# Recognition of NAD(P)H-dependent oxidoreductase subunit E by a helical minibinder

A tyrosine in a loop, just past the end of a helix, marked this site on bacterial NAD(P)H-dependent oxidoreductase subunit E. It offered a partner both an aromatic face and a hydroxyl group, and a second tyrosine lay beside it.

Target sequence: MSTKQILEKFEPRRQNLLMILHALQDNHPQNYLTEEALGETAKHLKLTKSSVYGVAKYYTMFSLKPRGKFVIRVCVSAVCELMKGQEVIGHLENVLGIKSGETTPCGTFTLEIAECLGQCQEAPSMMINEKVFNHLDEQKIREVITEYRKW

Starting sequence of the 93-residue minibinder: GRPLTIDEALRRMQNFAQQILFPAFRRAGADLEAIIALLERGRAILQGDLDAATRRRRFLQFADDFEQFRPPARRGEPEFRALLRLARRLRRQ

Predicted complex (target, then binder):
Amino acid sequence: MSTKQILEKFEPRRQNLLMILHALQDNHPQNYLTEEALGETAKHLKLTKSSVYGVAKYYTMFSLKPRGKFVIRVCVSAVCELMKGQEVIGHLENVLGIKSGETTPCGTFTLEIAECLGQCQEAPSMMINEKVFNHLDEQKIREVITEYRKW
Amino acid sequence: GRPLTIDEALRRMQNFAQQILFPAFRRAGADLEAIIALLERGRAILQGDLDAATRRRRFLQFADDFEQFRPPARRGEPEFRALLRLARRLRRQ
């Protein structure tokens, strides 16, 4: 769907801003908010582009950069689990061939660091999009990534 | 360790709401208006130029409303309870 077609589904009310941004991000093949999308949102809601950009930048659920089909977020919160979170990141970087913050050349995976995923007592944890994986080790990570590569 | 500030507690609650609550309610097909309003109120407190008393009062109201957004699934429940305990501790200060 086009940006315009998505915006037409929402009444031009300020209260719809976060829902609009979510819909636009979800619709984009690379799951992020483009400058064009932010500009069109601002026109639709009669807000400044800088106001819309400020909201999009504040909320961590939005990305202003292109992302892969699967976004991997690794939990590095909780003092007692911080060292294990770094090991998980290292394993993922090796398996994926990228650094944290990057997307694989094929566009399949983006690797990100997160503060908390609500799973501290089940650490080390990651999410792939909205699915949670707990008690990670190198073997589990390889198995999960191999499975996701089939999609 | 030292007690968390109101801003630190609010940031943790905002992160939980963005990363856990909002996606869970969206997946469940729930009306998102209330949680969006909560998120925007939290942003206004963190970004606002408020005196300490007003900031504290608005945080405590935010925390009371946050409590009403129990996660729809077991995931996140322990962190949710920890955040509620933190808010109760800050209320007693």
């Amino acid at each position: 769907m086009s940006t315009k077609q998505i915006l037409e589904k929402f009444e031009p009310r300020r209260q719809n801003l976060l829902m609009i941004l979510h819909a636009l991000q979800d619709n984009h093949p690379q799951n992020y908010l483009t400058e064009e999308a932010l500009g069109e949102t601002a026109k639709h809601l009669k807000l400044t582009k800088s106001s819309v950009y400020g909201v999009a930048k504040y909320y961590t659920m939005f990305s202003l950069k292109p992302r892969g089909k699967f976004v991997i977020r690794v939990c590095v919160s909780a003092v007692c689990e911080l060292m294990k979170g770094q090991e998980v990141i290292g394993h993922l970087e090796n398996v994926l061939g990228i650094k944290s913050g990057e997307t694989t050349p094929c566009g399949t995976f983006t690797l990100e660091i997160a503060e908390c995923l609500g799973q501290c007592q089940e650490a080390p944890s990651m999410m792939i999009n909205e699915k949670v994986f707990n008690h990670l080790d190198e073997q589990k990570i390889r198995e999960v990534i191999t499975e996701y590569r089939k999609w | 360790g030292r007690p968390l500030t109101i801003d630190e507690a609010l940031r943790r609650m905002q992160n939980f709401a963005q990363q856990i609550l909002f996606p869970a309610f969206r997946r469940a097909g729930a009306d998102l208006e209330a949680i969006i309003a909560l998120l925007e109120r939290g942003r206004a407190i963190l970004q606002g130029d408020l005196d300490a008393a007003t900031r504290r009062r608005r945080f405590l109201q935010f925390a009371d409303d946050f409590e009403q957004f129990r996660p729809p699934a077991r995931r996140g429940e322990p962190e949710f309870r920890a955040l509620l305990r933190l808010a109760r501790r800050l209320r007693r200060q």

The structures and binding effects described here, however plausible, were computed rather than measured.

In the starting model, the binder's first helix formed hydrogen bonds with target Tyr58, Thr60 and Arg73, and salt bridges with target Asp26 and Glu130. Its second helix covered target Leu18, Met19, Tyr58 and the loop tyrosine, Tyr59, while its fourth reached target Cys116 and Gln121. Each candidate was compared with the parent sequence, meaning the best design up to that point.

## 1. E40I

As I read the prediction, E40I was a gain for binding. Binder Glu40, in the second helix, had formed a salt bridge with target Arg14 and hydrogen bonds with target Tyr59. Isoleucine gave these up and only grazed target Gln15, Leu18 and Tyr59.

The benefit may have been indirect: binder Arg43 no longer sat near the like charge of target Arg14, and now rested against target Val55. The candidate became the parent sequence.

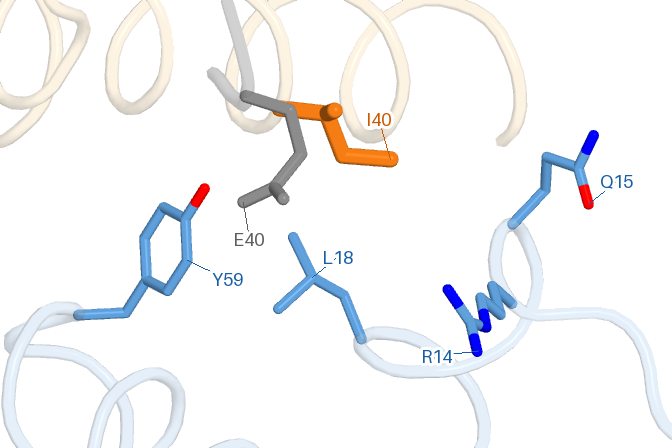
E40I is shown with the old side chain in gray, the new one in orange, and target Arg14, Gln15, Leu18 and Tyr59 in blue. Dashes in these pictures mark polar contacts in a single prediction; some don't hold up in repeat predictions, and the text doesn't count them.

## 2. F22E and P78E

In the mutant carrying F22E and P78E, predicted target binding was diminished. Binder Phe22, in the first helix, had lain against target Met19 and His22. Glutamate hydrogen-bonded to that histidine and touched target Met61, but left Met19. In the fourth helix, Glu78 kept little of proline's contact with target Gln121.

Binder Asn15 and Gln18 also lost hydrogen bonds to target Thr60 and Met61, respectively. A charge among methionines may have been costly, although neither mutation was tested alone. Both were dropped.

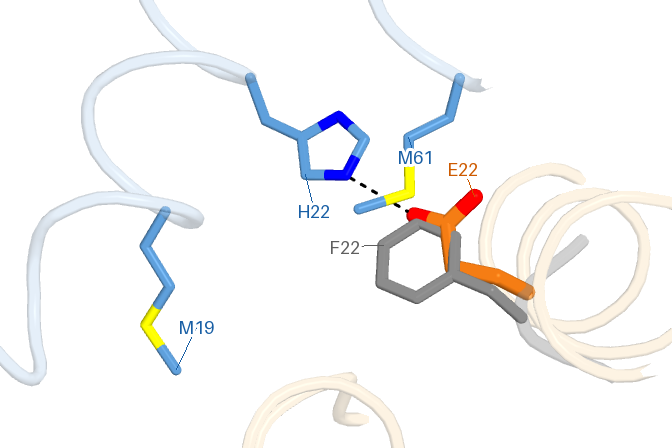
F22E is shown with target Met19, His22 and Met61.

## 3. A9V

The computed effect of A9V on binding was neutral. Neither alanine nor valine at this first-helix position made lasting contact with the target, so the extra carbon atoms presumably had nothing to engage. The parent sequence was retained.

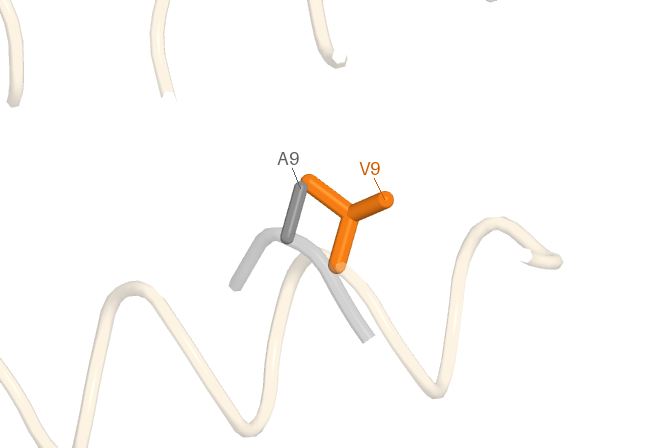
A9V is shown with no target residue near enough to draw.

## 4. N15K and E79I

The binder with N15K and E79I was expected to bind far less avidly than the parent sequence. In the first helix, Asn15 had hydrogen-bonded to target Thr60, whereas lysine lay against target Glu115. In the fourth, Glu79 had contacted target Cys116, whereas isoleucine only brushed target Leu117.

A new salt bridge from binder Arg75 to target Glu130 did not compensate. Lysine may have been too long to replace the short amide, but either mutation could have caused the loss, and neither was kept.

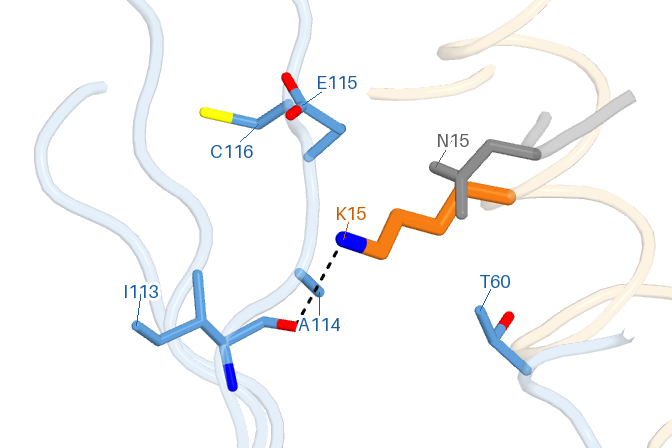
N15K is shown with target Thr60, Ile113, Ala114, Glu115 and Cys116.

## 5. F22W and I36V

Introduced together, F22W and I36V were a predicted improvement for binding. Binder Trp22 kept phenylalanine's contacts with target Met19 and His22, extended to target Leu18 and Met61, and hydrogen-bonded to the histidine. In the second helix, the smaller Val36 still touched target Leu18 and Met19.

Binder Gln18 lost a hydrogen bond to target Thr60, and binder Leu32 left target Met19. The broad indole plausibly covered this largely nonpolar patch better, though its contribution was not isolated. Both mutations were carried forward.

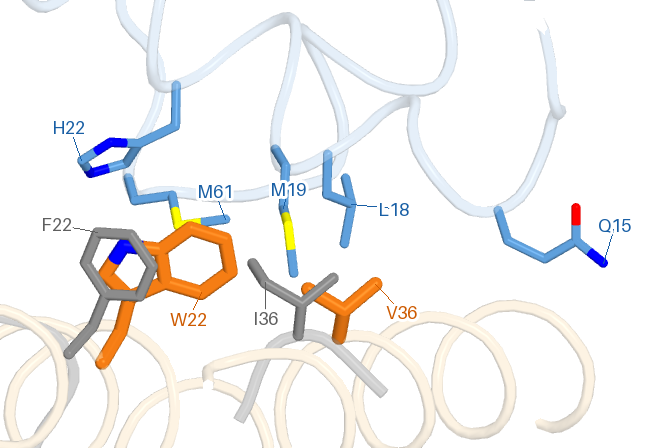
F22W and I36V are shown with target Gln15, Leu18, Met19, His22 and Met61.

## 6. P3R and A53E

In the model, the variant with P3R and A53E looked like neither a better nor a worse binder than the parent sequence. Binder positions 3, in a loop, and 53, in the third helix, had no persistent target contact before or after. Binder Gln19 lost its hydrogen bond to target Thr60 without evident cost. Neither mutation was adopted.

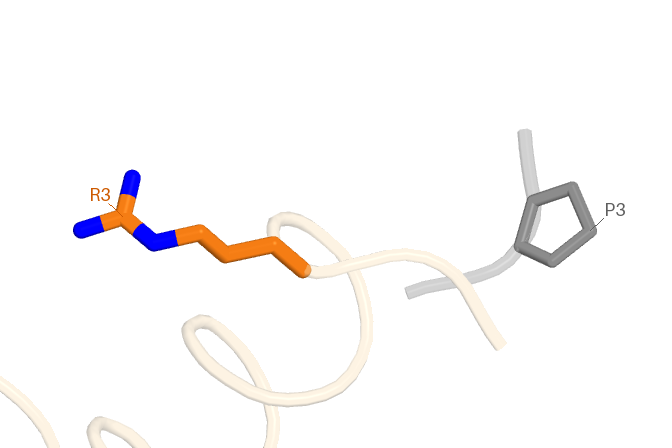
P3R is shown with the old binder laid onto the new pose and no target residue close enough to draw.

## 7. R26K

On my reading of the model, R26K was a non-event for binding. Lysine preserved the first helix's salt bridge to target Asp26, suggesting that either positive side chain could serve. Arginine's contact with target His22 disappeared, as did the bond from binder Gln19 to target Thr60. The parent sequence kept Arg26.

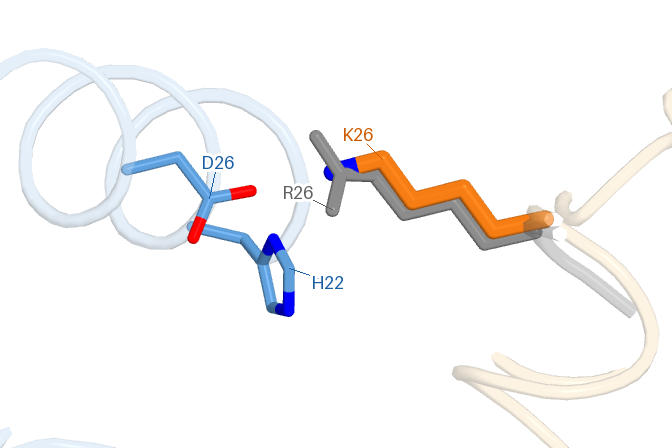
R26K is shown with target His22 and Asp26.

## 8. N15Y and R43I

In the mutant carrying N15Y and R43I, predicted binding was greatly diminished. Binder Asn15 had hydrogen-bonded to target Thr60, and binder Arg43, in the second helix, had stretched across target Val55, Tyr58 and Tyr59.

The candidate could not be placed reliably, so its contacts were unknown. A bulky ring at position 15 and a shorter, branched chain at 43 were both possible causes. The pair was discarded.

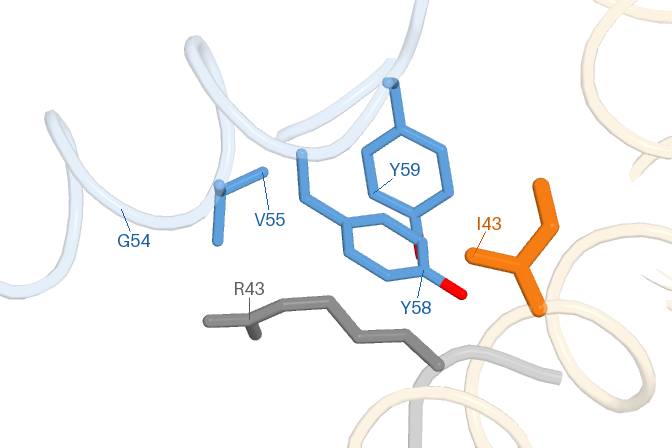
R43I is shown in an overlay with target Gly54, Val55, Tyr58 and Tyr59.

## 9. I20Y and E79Y

The modelled effect of I20Y and E79Y on binding was strongly negative. Binder Ile20, in the first helix, had touched target Cys116 and Leu117, and binder Glu79 had shared the cysteine. Neither tyrosine found a stable partner, and binder Val36 lost target Leu18. One or both rings may have been too large to settle against the cysteine's loop. The parent sequence stood.

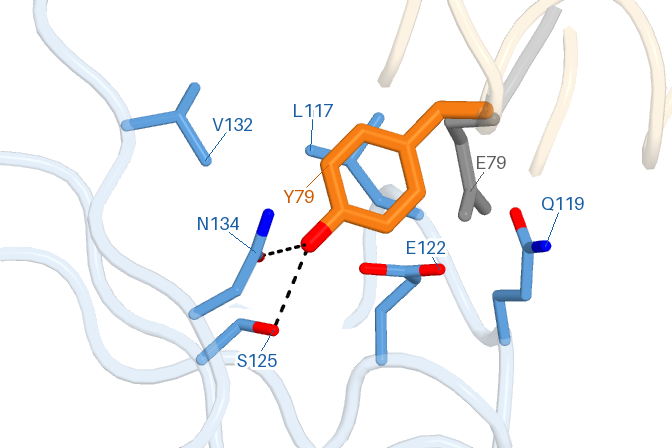
E79Y is shown with target Leu117, Gln119, Glu122, Ser125, Val132 and Asn134, with the old binder laid onto the new pose.

## 10. R43T and P78Q

The binder with R43T and P78Q was predicted to bind far less avidly than the parent sequence. Binder Thr43 touched target Tyr58 and hydrogen-bonded to Tyr59, but lacked arginine's reach to target Val55. Binder Gln78 met target Gln121, where proline had by now made no steady contact.

Meanwhile, binder Gln14, Asn15 and Gln18 each lost a hydrogen bond. Shortening residue 43 may have unsettled the first helix's fit, although P78Q could not be excluded. Neither mutation was retained.

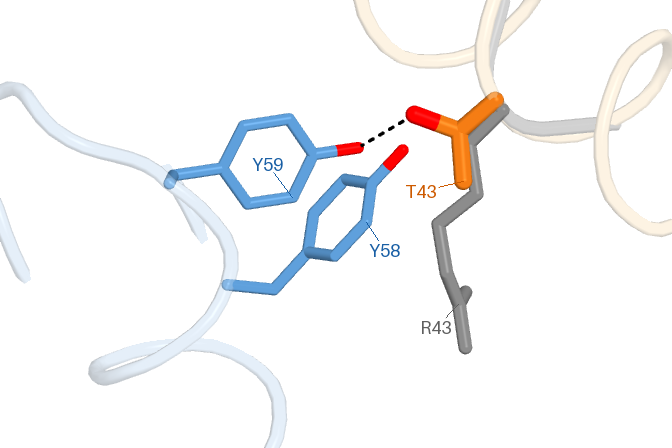
R43T is shown with target Tyr58 and Tyr59, with the old binder laid onto the new pose.

## 11. Q47K

Introduced into this binder, Q47K was a neutral change for computed binding. Both side chains leaned from the second helix onto target Tyr58, probably through their methylene groups. Binder Glu79 gained a hydrogen bond to target Ser77, while binder Gln19 and Ile20 lost their respective links to target Thr60 and Cys116. The parent sequence was unchanged.

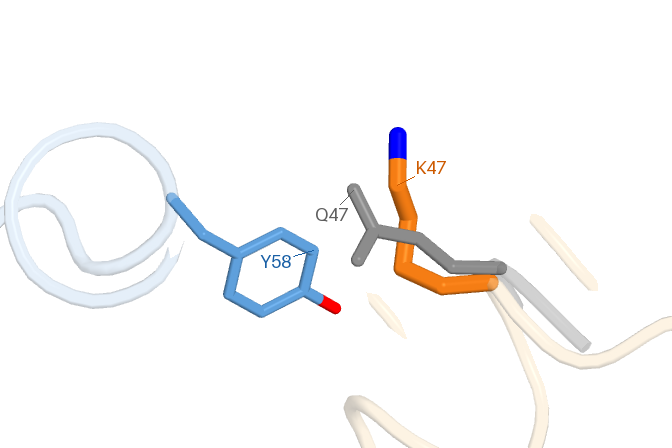
Q47K is shown with target Tyr58.

## 12. Q19Y and E79Q

The variant with Q19Y and E79Q looked, in the prediction, like a better binder than the parent sequence. In the first helix, Gln19 had hydrogen-bonded to target Thr60 and Arg73. Tyrosine bonded to both the side chain and backbone of that threonine and nestled against target Thr60, Met61, Arg73 and Met127.

Binder Gln79 exchanged target Cys116 for Leu117, Gly118 and a hydrogen bond to Asn134. Binder Arg12 also engaged target Ser77, Cys116 and Gly118, while binder Ile20 left the cysteine. Broader packing and added hydrogen bonds probably explained the gain, which could not be assigned to either mutation alone. Both entered the parent sequence.

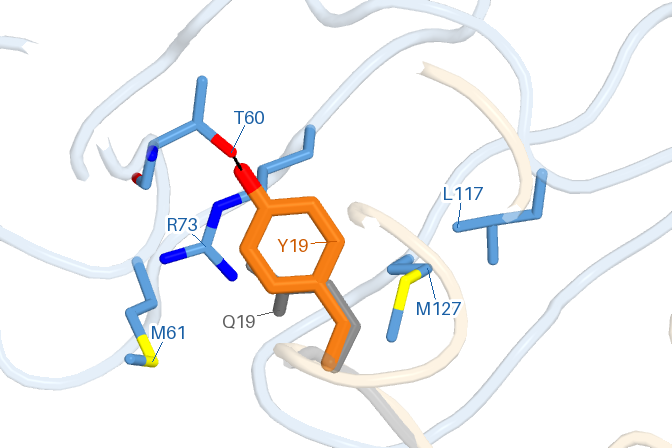
Q19Y is shown with target Thr60, Met61, Arg73, Leu117 and Met127, with the old binder laid onto the new pose.

## 13. E8Q and L46E

As I interpret the prediction, E8Q and L46E made little difference to binding. First-helix position 8 lost only a glancing contact with target Glu115. In the second helix, Glu46 preserved leucine's contact with target Tyr58 and added a hydrogen bond, while binder Arg12 lost its bond to target Gly118. That loss, or the cost of stripping water from a carboxylate, may have offset the new bond. Neither mutation was kept.

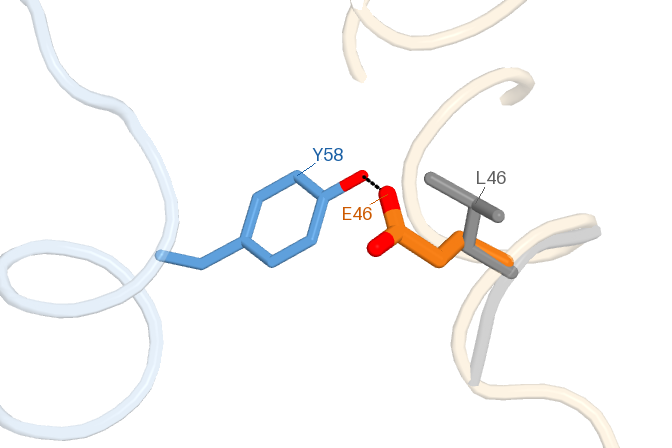
L46E is shown with target Tyr58.

## 14. Q14V and R89K

In the mutant carrying Q14V and R89K, computed binding was sharply diminished. Binder Gln14, in the first helix, had both touched and hydrogen-bonded to target Tyr58, whereas binder Arg89, in the fourth, had scarcely reached target Gln119.

No dependable arrangement of the complex emerged. Valine's inability to form a side-chain hydrogen bond made Q14V the likelier cause, though this remained an inference. Both mutations were rejected.

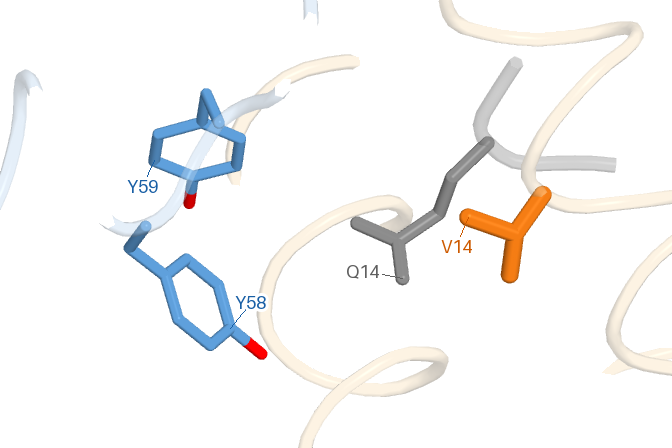
Q14V is shown with target Tyr58 and Tyr59.

## 15. L39V

The predicted effect of L39V on binding was strongly negative. Binder Leu39, in the second helix, had bridged target Leu18 and Tyr59, with its backbone hydrogen-bonded to the tyrosine. The candidate's placement was too uncertain to reveal new contacts. Valine, shorter and less suited to helices, may have left a gap or disturbed the backbone. Leucine stayed.

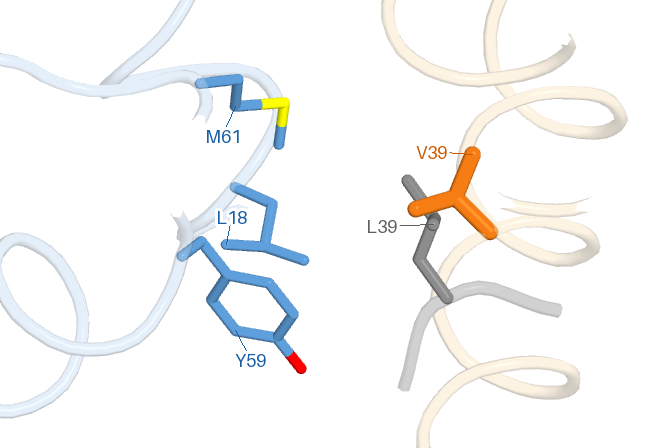
L39V is shown with target Leu18, Tyr59 and Met61.

## The resulting design and the target's preferences

Candidate 12 was the best overall, with predicted binding far better than the starting design's and a confidently modelled interface. It carried Q19Y, F22W, I36V, E40I and E79Q.

Final sequence: GRPLTIDEALRRMQNFAQYILWPAFRRAGADLEAIVALLIRGRAILQGDLDAATRRRRFLQFADDFEQFRPPARRGEPQFRALLRLARRLRRQ

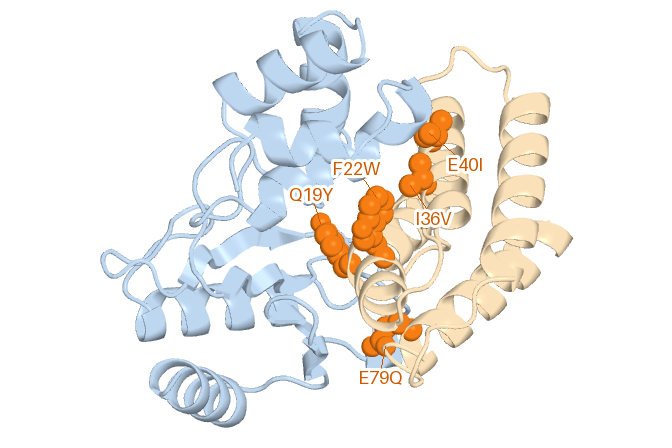
The final complex is shown with the target in pale blue, the binder in pale orange, and side chains that differ from the start as orange spheres.

The predictions favored a binder that surrounded target Tyr58 and Tyr59 with a hydrogen-bonding Gln14, a full-length Leu39 and a long Arg43, and that met target Thr60 with the amides of Asn15 and Gln18. They favored large aromatic residues at binder positions 19 and 22, isoleucine over glutamate at 40, and a neutral amide at 79, alongside aliphatic residues at 20 and 36. Either arginine or lysine served opposite target Asp26.

They argued against shortening binder Leu39 and, less certainly because the mutations came in pairs, against valine at 14, long or bulky residues at 15, tyrosine at 20, glutamate at 22, short branched residues at 43, and isoleucine or tyrosine at 79. Candidates altered only away from the interface brought no predicted benefit.